The target was a DUF1878 domain-containing protein from Paenibacillus.

Target sequence: MIQLLKYQIKLMKMFIDGDTYPYFMYLLDHDIHEEQSSIINDILIIFNHRMKSDLREYINENSEMINKLTSKLKHFNISEESLFSENPPTFNEFKEYTDQIMPEHVNAKYLLISLERQSMFKDLSTFLLTDAEDHLSTN

Starting minibinder sequence: MSEEQKQKAQQIEQVLENMVRDLESDEADGGDDDEVRRLLILAKEMLEKFRRFIDGYDNGDDAGAADLFAEFMSLLQEFEDVVEELENS

Here is the predicted structure of the unmutated complex.
């Protein structure tokens, strides 16, 4: 029994290894709590709609989600005017939000890399990572 | 999920299902081993959390899926710790 259970544990670890879930592993490795990841996920949804230029329609159709997000953001120095603007998002804006929401040791660029590697918000993650490279020479 | 992620998730789920069946068979034969009962409870919790993780991720509940993934990984670590206790006793 014990050797069979040890083998089954090893098999599951092998299937998890090799970057199967790099974003979820990043959250776990950095002690990122569900509340923090939920807020960042909502911000990424807003950013995605800013990039698609359909944010106003999204807000009108999703008032409950927007109200909950706005309430959560009261504890941070995040401008609702900036977040819900129709301008395309930037890496610096994302970094400003993650610096307030995430644990101090979390790097905004590596967070985006983990999202891109897991194909979560892929177009947005790639867009923001490209913007980050343009900003490294000025930040 | 990607097709590779789906295949690996199905493999993990199958291992968990086999693990539960093997522990249920051992409990029925042995009856009263508290450690085997603890392992069976943990294995059932792992299977439940992993199934909910798949459902959440497939339905676009990414934050919920991340939390369920973390819960599953914590249960897996506890399960491994109990197996090591049994091996060393």

All structures and outcomes were computed: prediction, not an assay, decided how each candidate ranked.

## Candidate 1

The binder swaps K8L and Y57M weakened predicted binding relative to the starting design, which remained the parent. On helix 1, leucine kept the lysine's contacts with target F15 and T20. On helix 2, methionine still lay against target Y21 and F24 but lost the tyrosine's hydrogen bond to target Q118. Either swap could have been responsible.

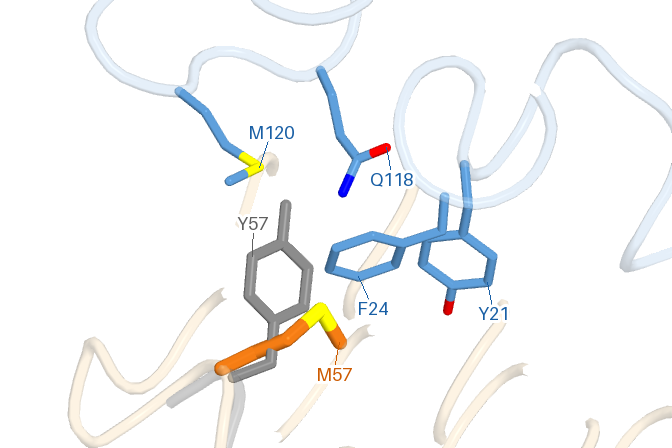
Y57M beside target Y21, F24, Q118 and M120, with the old side chain gray, the new one orange and target residues blue. Each close-up shows one of several predicted models, with close polar atoms joined by dashes; the description keeps to bonds found in a majority of the models.

## Candidate 2

With K8S, D22E, F69D and L76F, the candidate ranked far lower and could not be placed reliably on the target. In the parent, F69 on helix 3 had nestled among target I16, Y21, F24 and M25. Putting a carboxylate in that hydrophobic patch was a plausible cause, though the other swaps may have contributed.

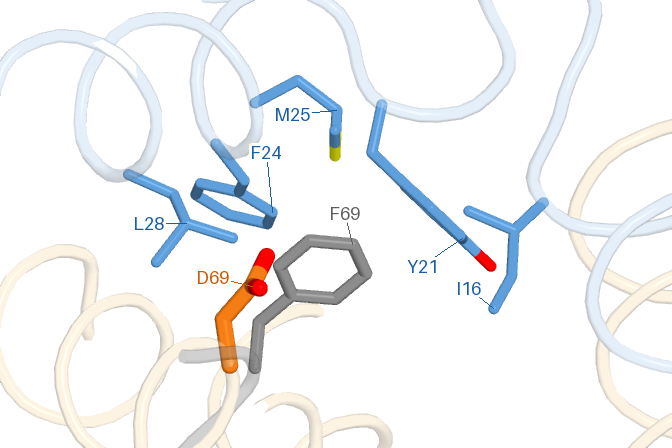
F69D, overlaid on the parent's pose, with target I16, Y21, F24, M25 and L28.

## Candidate 3

Combining L39Y, F53Y, D62H and A65Y made predicted binding much weaker. No dependable binding arrangement emerged. Binder F53 and A65 had rested against target F24, so larger side chains there may have crowded the interface.

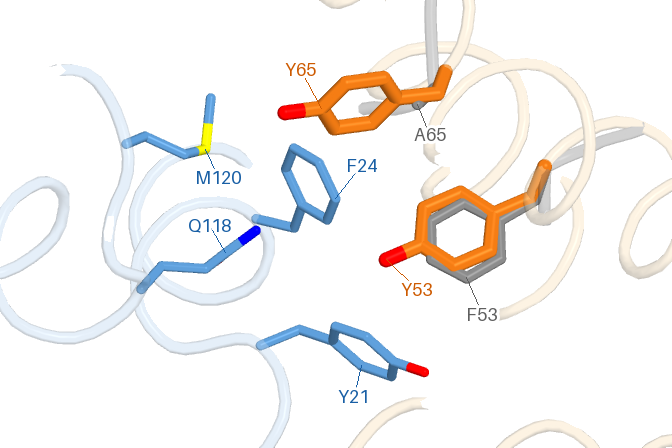
F53Y and A65Y, overlaid on the parent's pose, with target Y21, F24, Q118 and M120.

## Candidate 4

I12K and D22N, both on helix 1, ranked far below the parent, and the binder's placement became uncertain. Binder I12 had sat against target M12, F15 and I16, a nonpolar cluster probably ill suited to a charged lysine. Any effect of altering binder D22, which had hydrogen-bonded to target Q8, could not be separated.

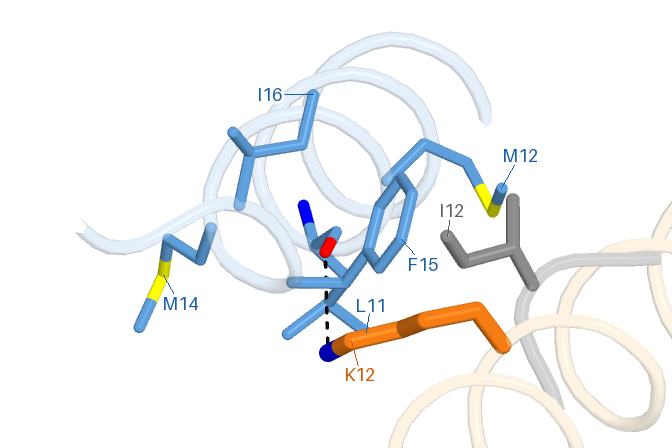
I12K with target L11, M12, M14, F15 and I16.

## Candidate 5

Predicted binding was far weaker with Q5F and L76M. On helix 1, phenylalanine still touched target T20 and Y21 but could not reproduce the glutamine's hydrogen bond to the T20 backbone. Binder Y57 also lost its bond to target Q118. These losses may have outweighed the broader reach of M76 on helix 3, which added target M12 and K13 to its contact with I9.

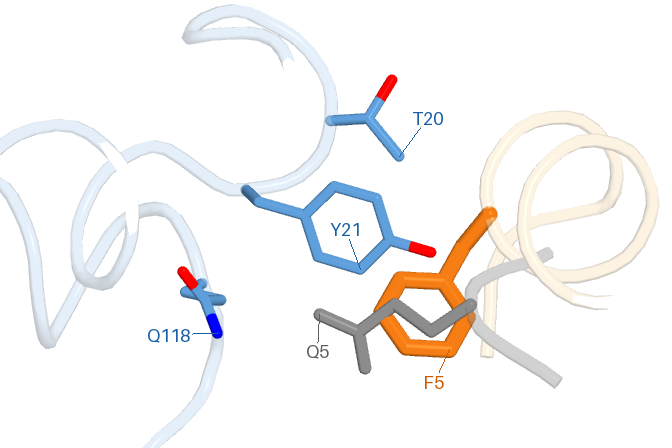
Q5F with target T20, Y21 and Q118.

## Candidate 6

I12V and L23V left the rank essentially unchanged and were not kept. Binder V12 held on to target M12 and F15 but no longer reached I16, while binder V23 still met target L5. Both helix 1 sites appeared to tolerate a smaller hydrophobic side chain.

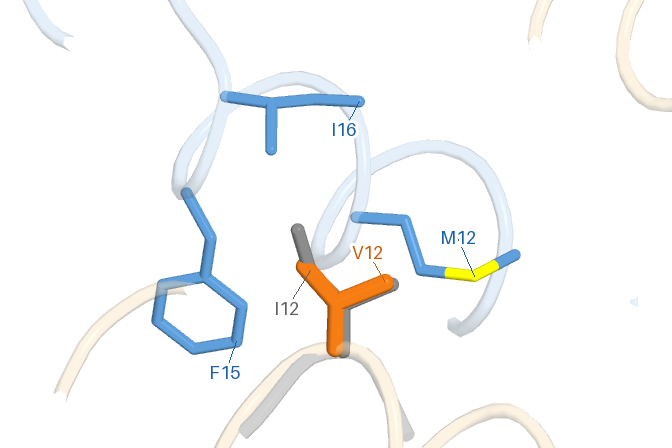
I12V with target M12, F15 and I16.

## Candidate 7

The helix 3 pair A63Q and F69Y ranked lower. Glutamine lost the alanine's contact with target S38, and tyrosine retained target F24 while losing I16, Y21 and M25. The added hydroxyl may have fitted that nonpolar patch poorly, although neither swap was tested alone.

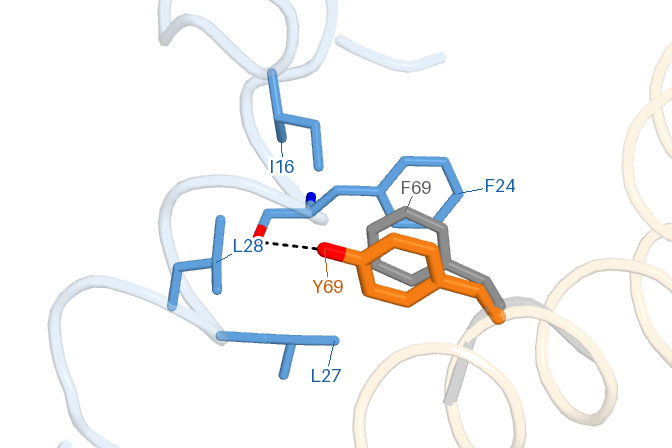
F69Y with target I16, F24, L27 and L28, the old binder overlaid on the new pose.

## Candidate 8

Y57W with M73L made no appreciable difference to predicted binding, so the parent stood. Tryptophan gave up the hydrogen bond to target Q118 but extended its packing to target M120. On helix 3, leucine met target L27 instead of I16 and L28. Elsewhere, binder K8 gained a salt bridge to target D17, and gains may have balanced losses.

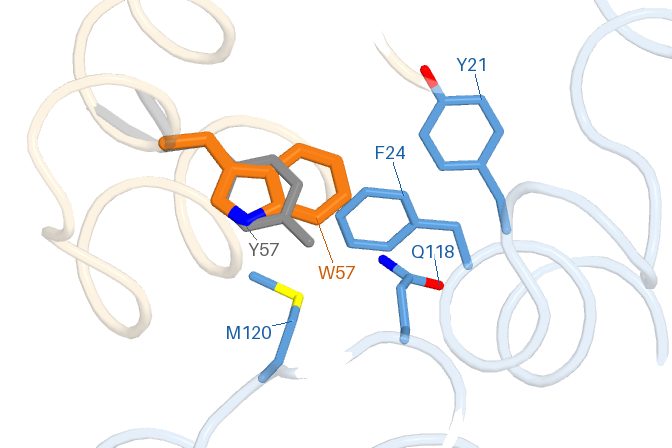
Y57W with target Y21, F24, Q118 and M120, the old binder overlaid on the new pose.

## Candidate 9

E4K and A66I made predicted binding much stronger, and this candidate became the parent. Where A66 on helix 3 had touched only target F24, isoleucine settled against target Y23, N41, M120 and F121. Binder D62 gained a hydrogen bond to the target F121 backbone, and binder K8 a salt bridge to target D17. Because K4 on helix 1 only grazed target T20, better filling of a largely hydrophobic site by I66 was the likelier explanation.

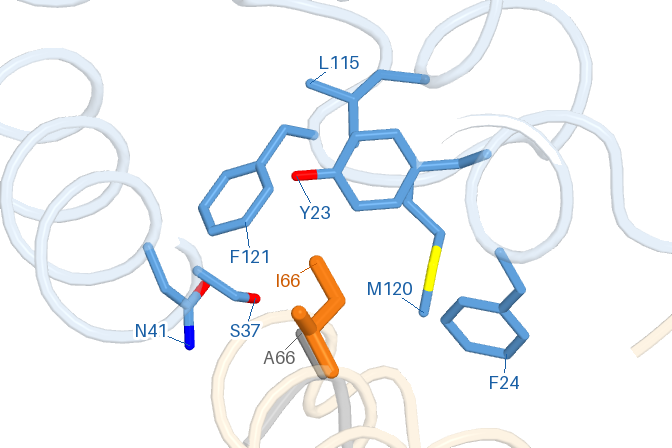
A66I with target Y23, F24, N41, M120 and F121, the old binder overlaid on the new pose.

## Candidate 10

A candidate carrying K8D and M19E ranked below the new parent. Aspartate hydrogen-bonded to target T20 but replaced the salt bridge to target D17 with a close approach of negative charges, which was probably unfavorable. Farther along helix 1, E19 still lay against target Q8, although its charge may have carried a separate cost.

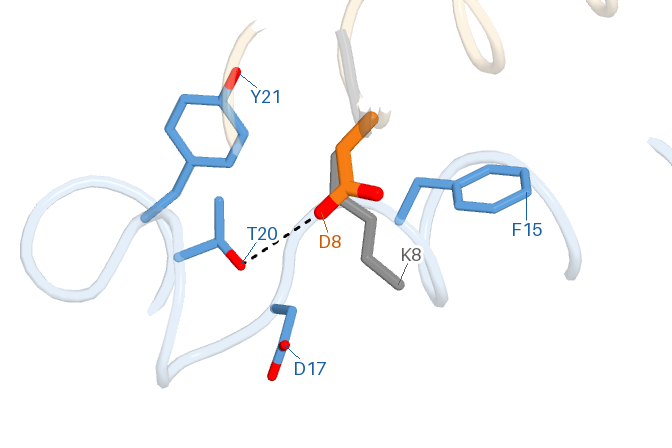
K8D with target F15, D17, T20 and Y21.

## Candidate 11

F69R and E71Y lowered the rank sharply, leaving no trustworthy model of the complex. Binder F69 had leaned on target I16 and F24, whereas binder E71 had sat near the like charge of target E34. As with aspartate earlier, a charge at position 69 seemed the more probable problem.

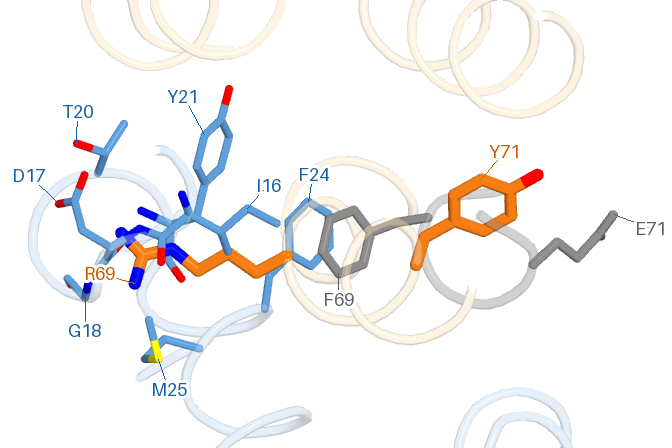
F69R and E71Y, overlaid on the parent's pose, with target residues including I16, Y21, F24 and M25.

## Candidate 12

Predicted binding held steady with L39Q and L86M, and neither was adopted. L39 on helix 2 had only brushed target L5, and glutamine made no lasting contact. Near the end of helix 3, methionine took over the leucine's contact with target I2, apparently an even exchange of nonpolar side chains.

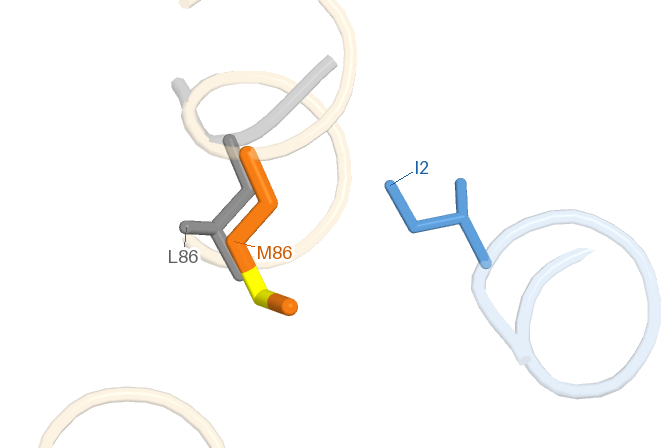
L86M with target I2.

## Candidate 13

The reversion K4E, together with Y57A, ranked level with the parent, which was retained. Alanine lost the tyrosine's packing against target Y21 and M120 and its hydrogen bonding to Q118, while binder E4 bonded to target T20. Y57 thus seemed dispensable here, unless the new bond compensated. The result also pointed to A66I as the source of candidate 9's gain.

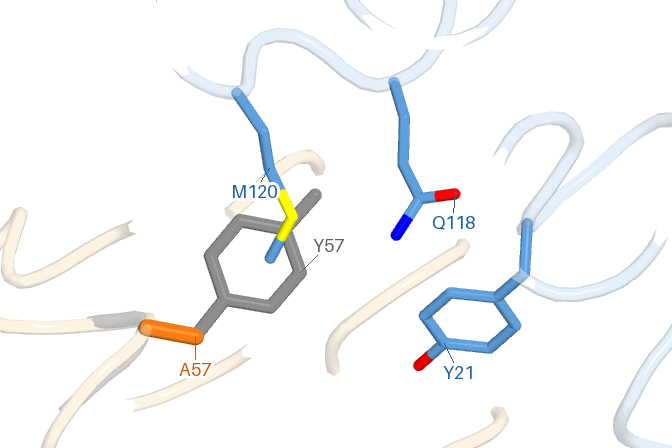
Y57A with target Y21, Q118 and M120.

## Candidate 14

E71Y and E80V, on helix 3, had little effect on rank and were not carried forward. Valine preserved contact with target I9 but lost the salt bridge to target K13. Tyrosine removed a like charge near target E34 while scarcely touching it. This tolerance of E71Y further implicated F69R in candidate 11.

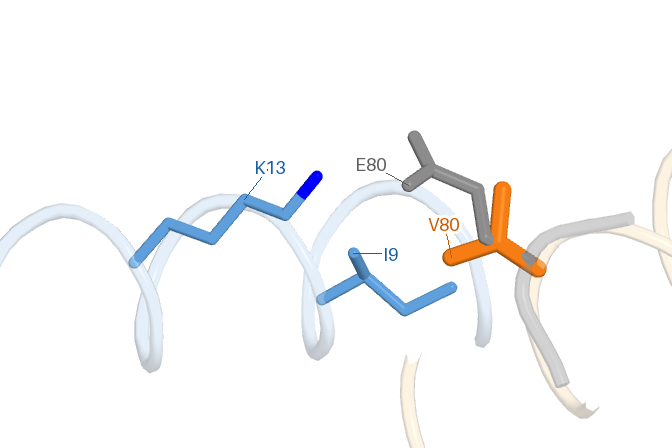
E80V with target I9 and K13.

## Candidate 15

M19Y plus F69Y gave much weaker predicted binding. Binder Y69 again kept target F24 but lost I16. The bulky Y19 reached target L5 and hydrogen-bonded to the target I9 backbone, but its helix 1 neighbors lost packing: V15 against target Q8 and L11, and D22 against target L4. The new ring may have disturbed the seating of that helix.

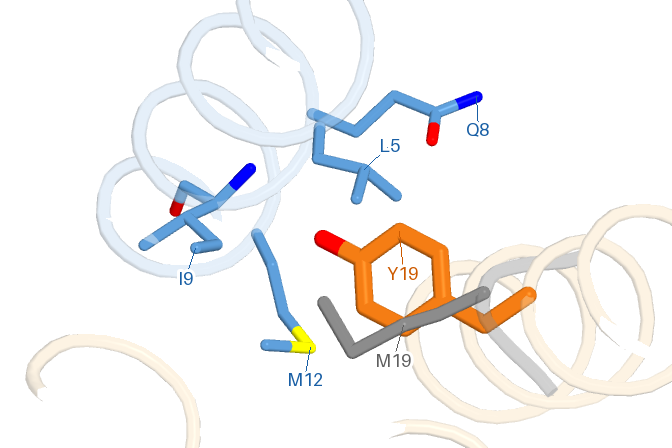
M19Y with target L5, Q8, I9 and M12.

## Candidate 16

Together, L23W, I66Q, F79L and E87W ranked far lower. Glutamine hydrogen-bonded to target S37 and N41 but lost the aromatic partners Y23 and F121, suggesting that polar bonds were a poor substitute for hydrophobic packing there. Other changes clouded that reading: binder W23 spread onto target M1, binder D22 lost target L4 and Q8, and binder W87 lacked the salt bridge to target K6.

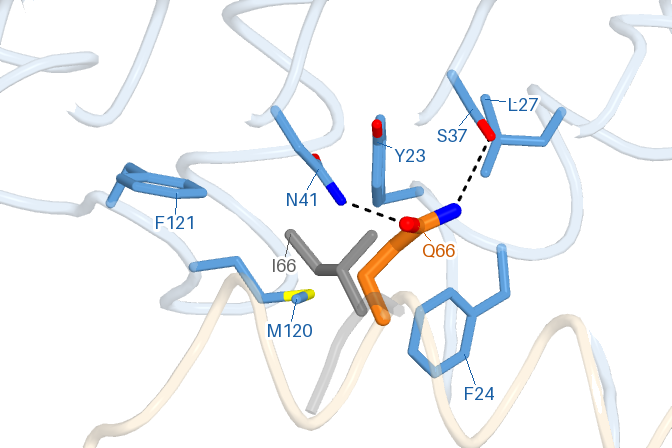
I66Q with target Y23, S37, N41, M120 and F121.

## Candidate 17

Predicted binding was stronger with D26E, G56E, A63G and E87A, all of which passed into the next parent. The contacts did not explain why. Binder E26 still touched target M1, and E56 on helix 2 had no consistent partner. Binder G63 kept a backbone hydrogen bond to target N41 but lost I45, while binder A87 gave up the salt bridge to target K6.

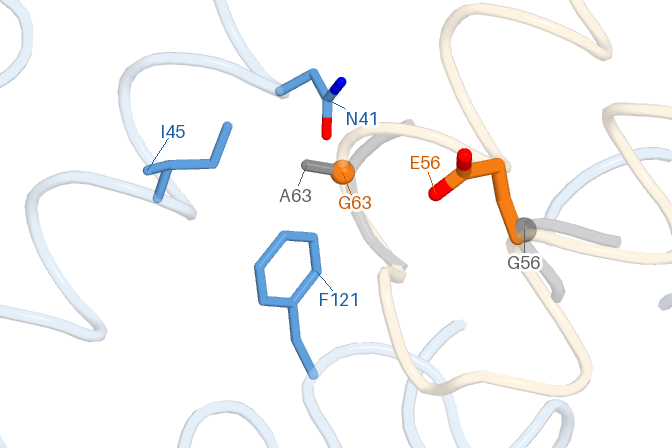
A63G and G56E with target N41, I45 and F121.

## Candidate 18

The helix 3 swaps S74T and F79A ranked about the same as the parent and were set aside. Threonine turned a glancing contact with target E34 into a hydrogen bond, whereas alanine surrendered most of the ring's packing against target L5 and I9. Either the ring contributed little or the changes offset each other.

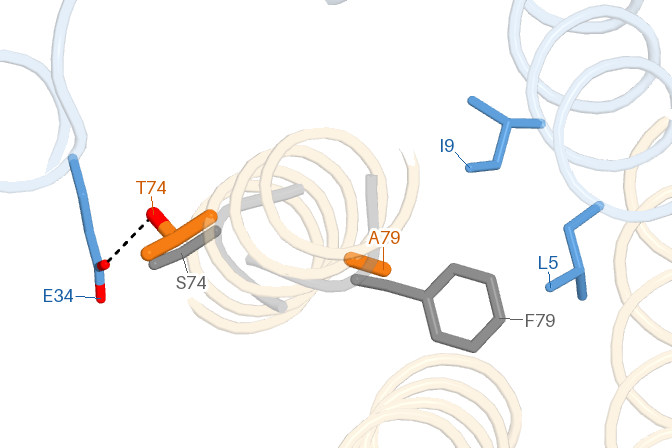
F79A and S74T with target L5, I9 and E34.

## Candidate 19

Q10E and D67R ranked higher, and both were kept. Position 10 on helix 1 had no persistent target contact before or after. On helix 3, arginine exchanged the aspartate's hydrogen bond to target N41 for a salt bridge to target D42. That charge pairing was the likely source of the gain, though it was not isolated.

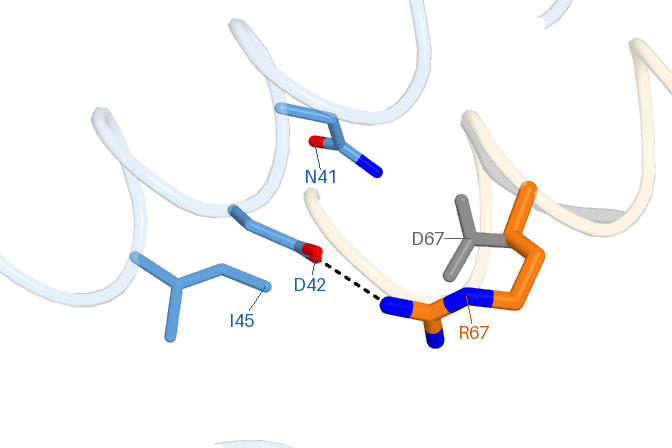
D67R with target N41, D42 and I45.

## Final design and target preferences

Candidate 19 was the best overall and ranked far above the start. It carried E4K, Q10E, D26E, G56E, A63G, A66I, D67R and E87A, and its interface was predicted with confidence.

Final sequence: MSEKQKQKAEQIEQVLENMVRDLESEEADGGDDDEVRRLLILAKEMLEKFRRFIDEYDNGDDGGAIRLFAEFMSLLQEFEDVVEELANS

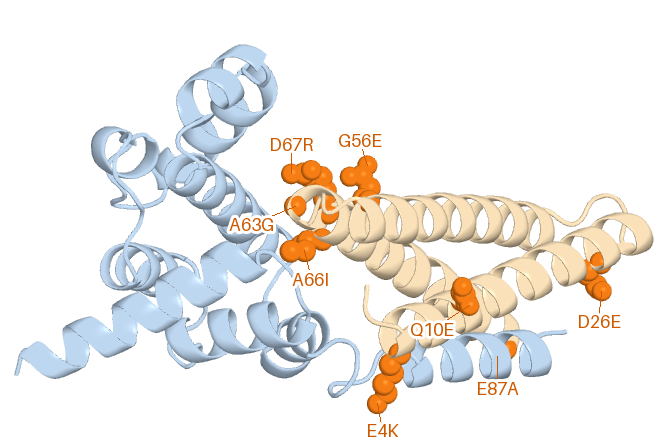
The final complex, with the target pale blue, the binder pale orange and side chains that differ from the start shown as orange spheres.

The predictions favored hydrophobic anchors on binder helices 1 and 3, although swaps always came in groups and individual roles remained inferences. The clearest preferences were isoleucine at 66 against target Y23, M120 and F121, phenylalanine at 69 against target I16 and F24, and isoleucine or valine at 12 against target M12 and F15. Around these, they favored matched polar partners: glutamine at 5 for the target T20 backbone, lysine at 8 for target D17, and arginine at 67 for target D42.

Binder positions 57, 71, 79, 80 and 86 appeared more permissive. The predictions disfavored candidates with a charge at 12 or 69, tyrosine at 69, glutamine at 66, an acid facing target D17, or added aromatic bulk at 5, 19 or 65.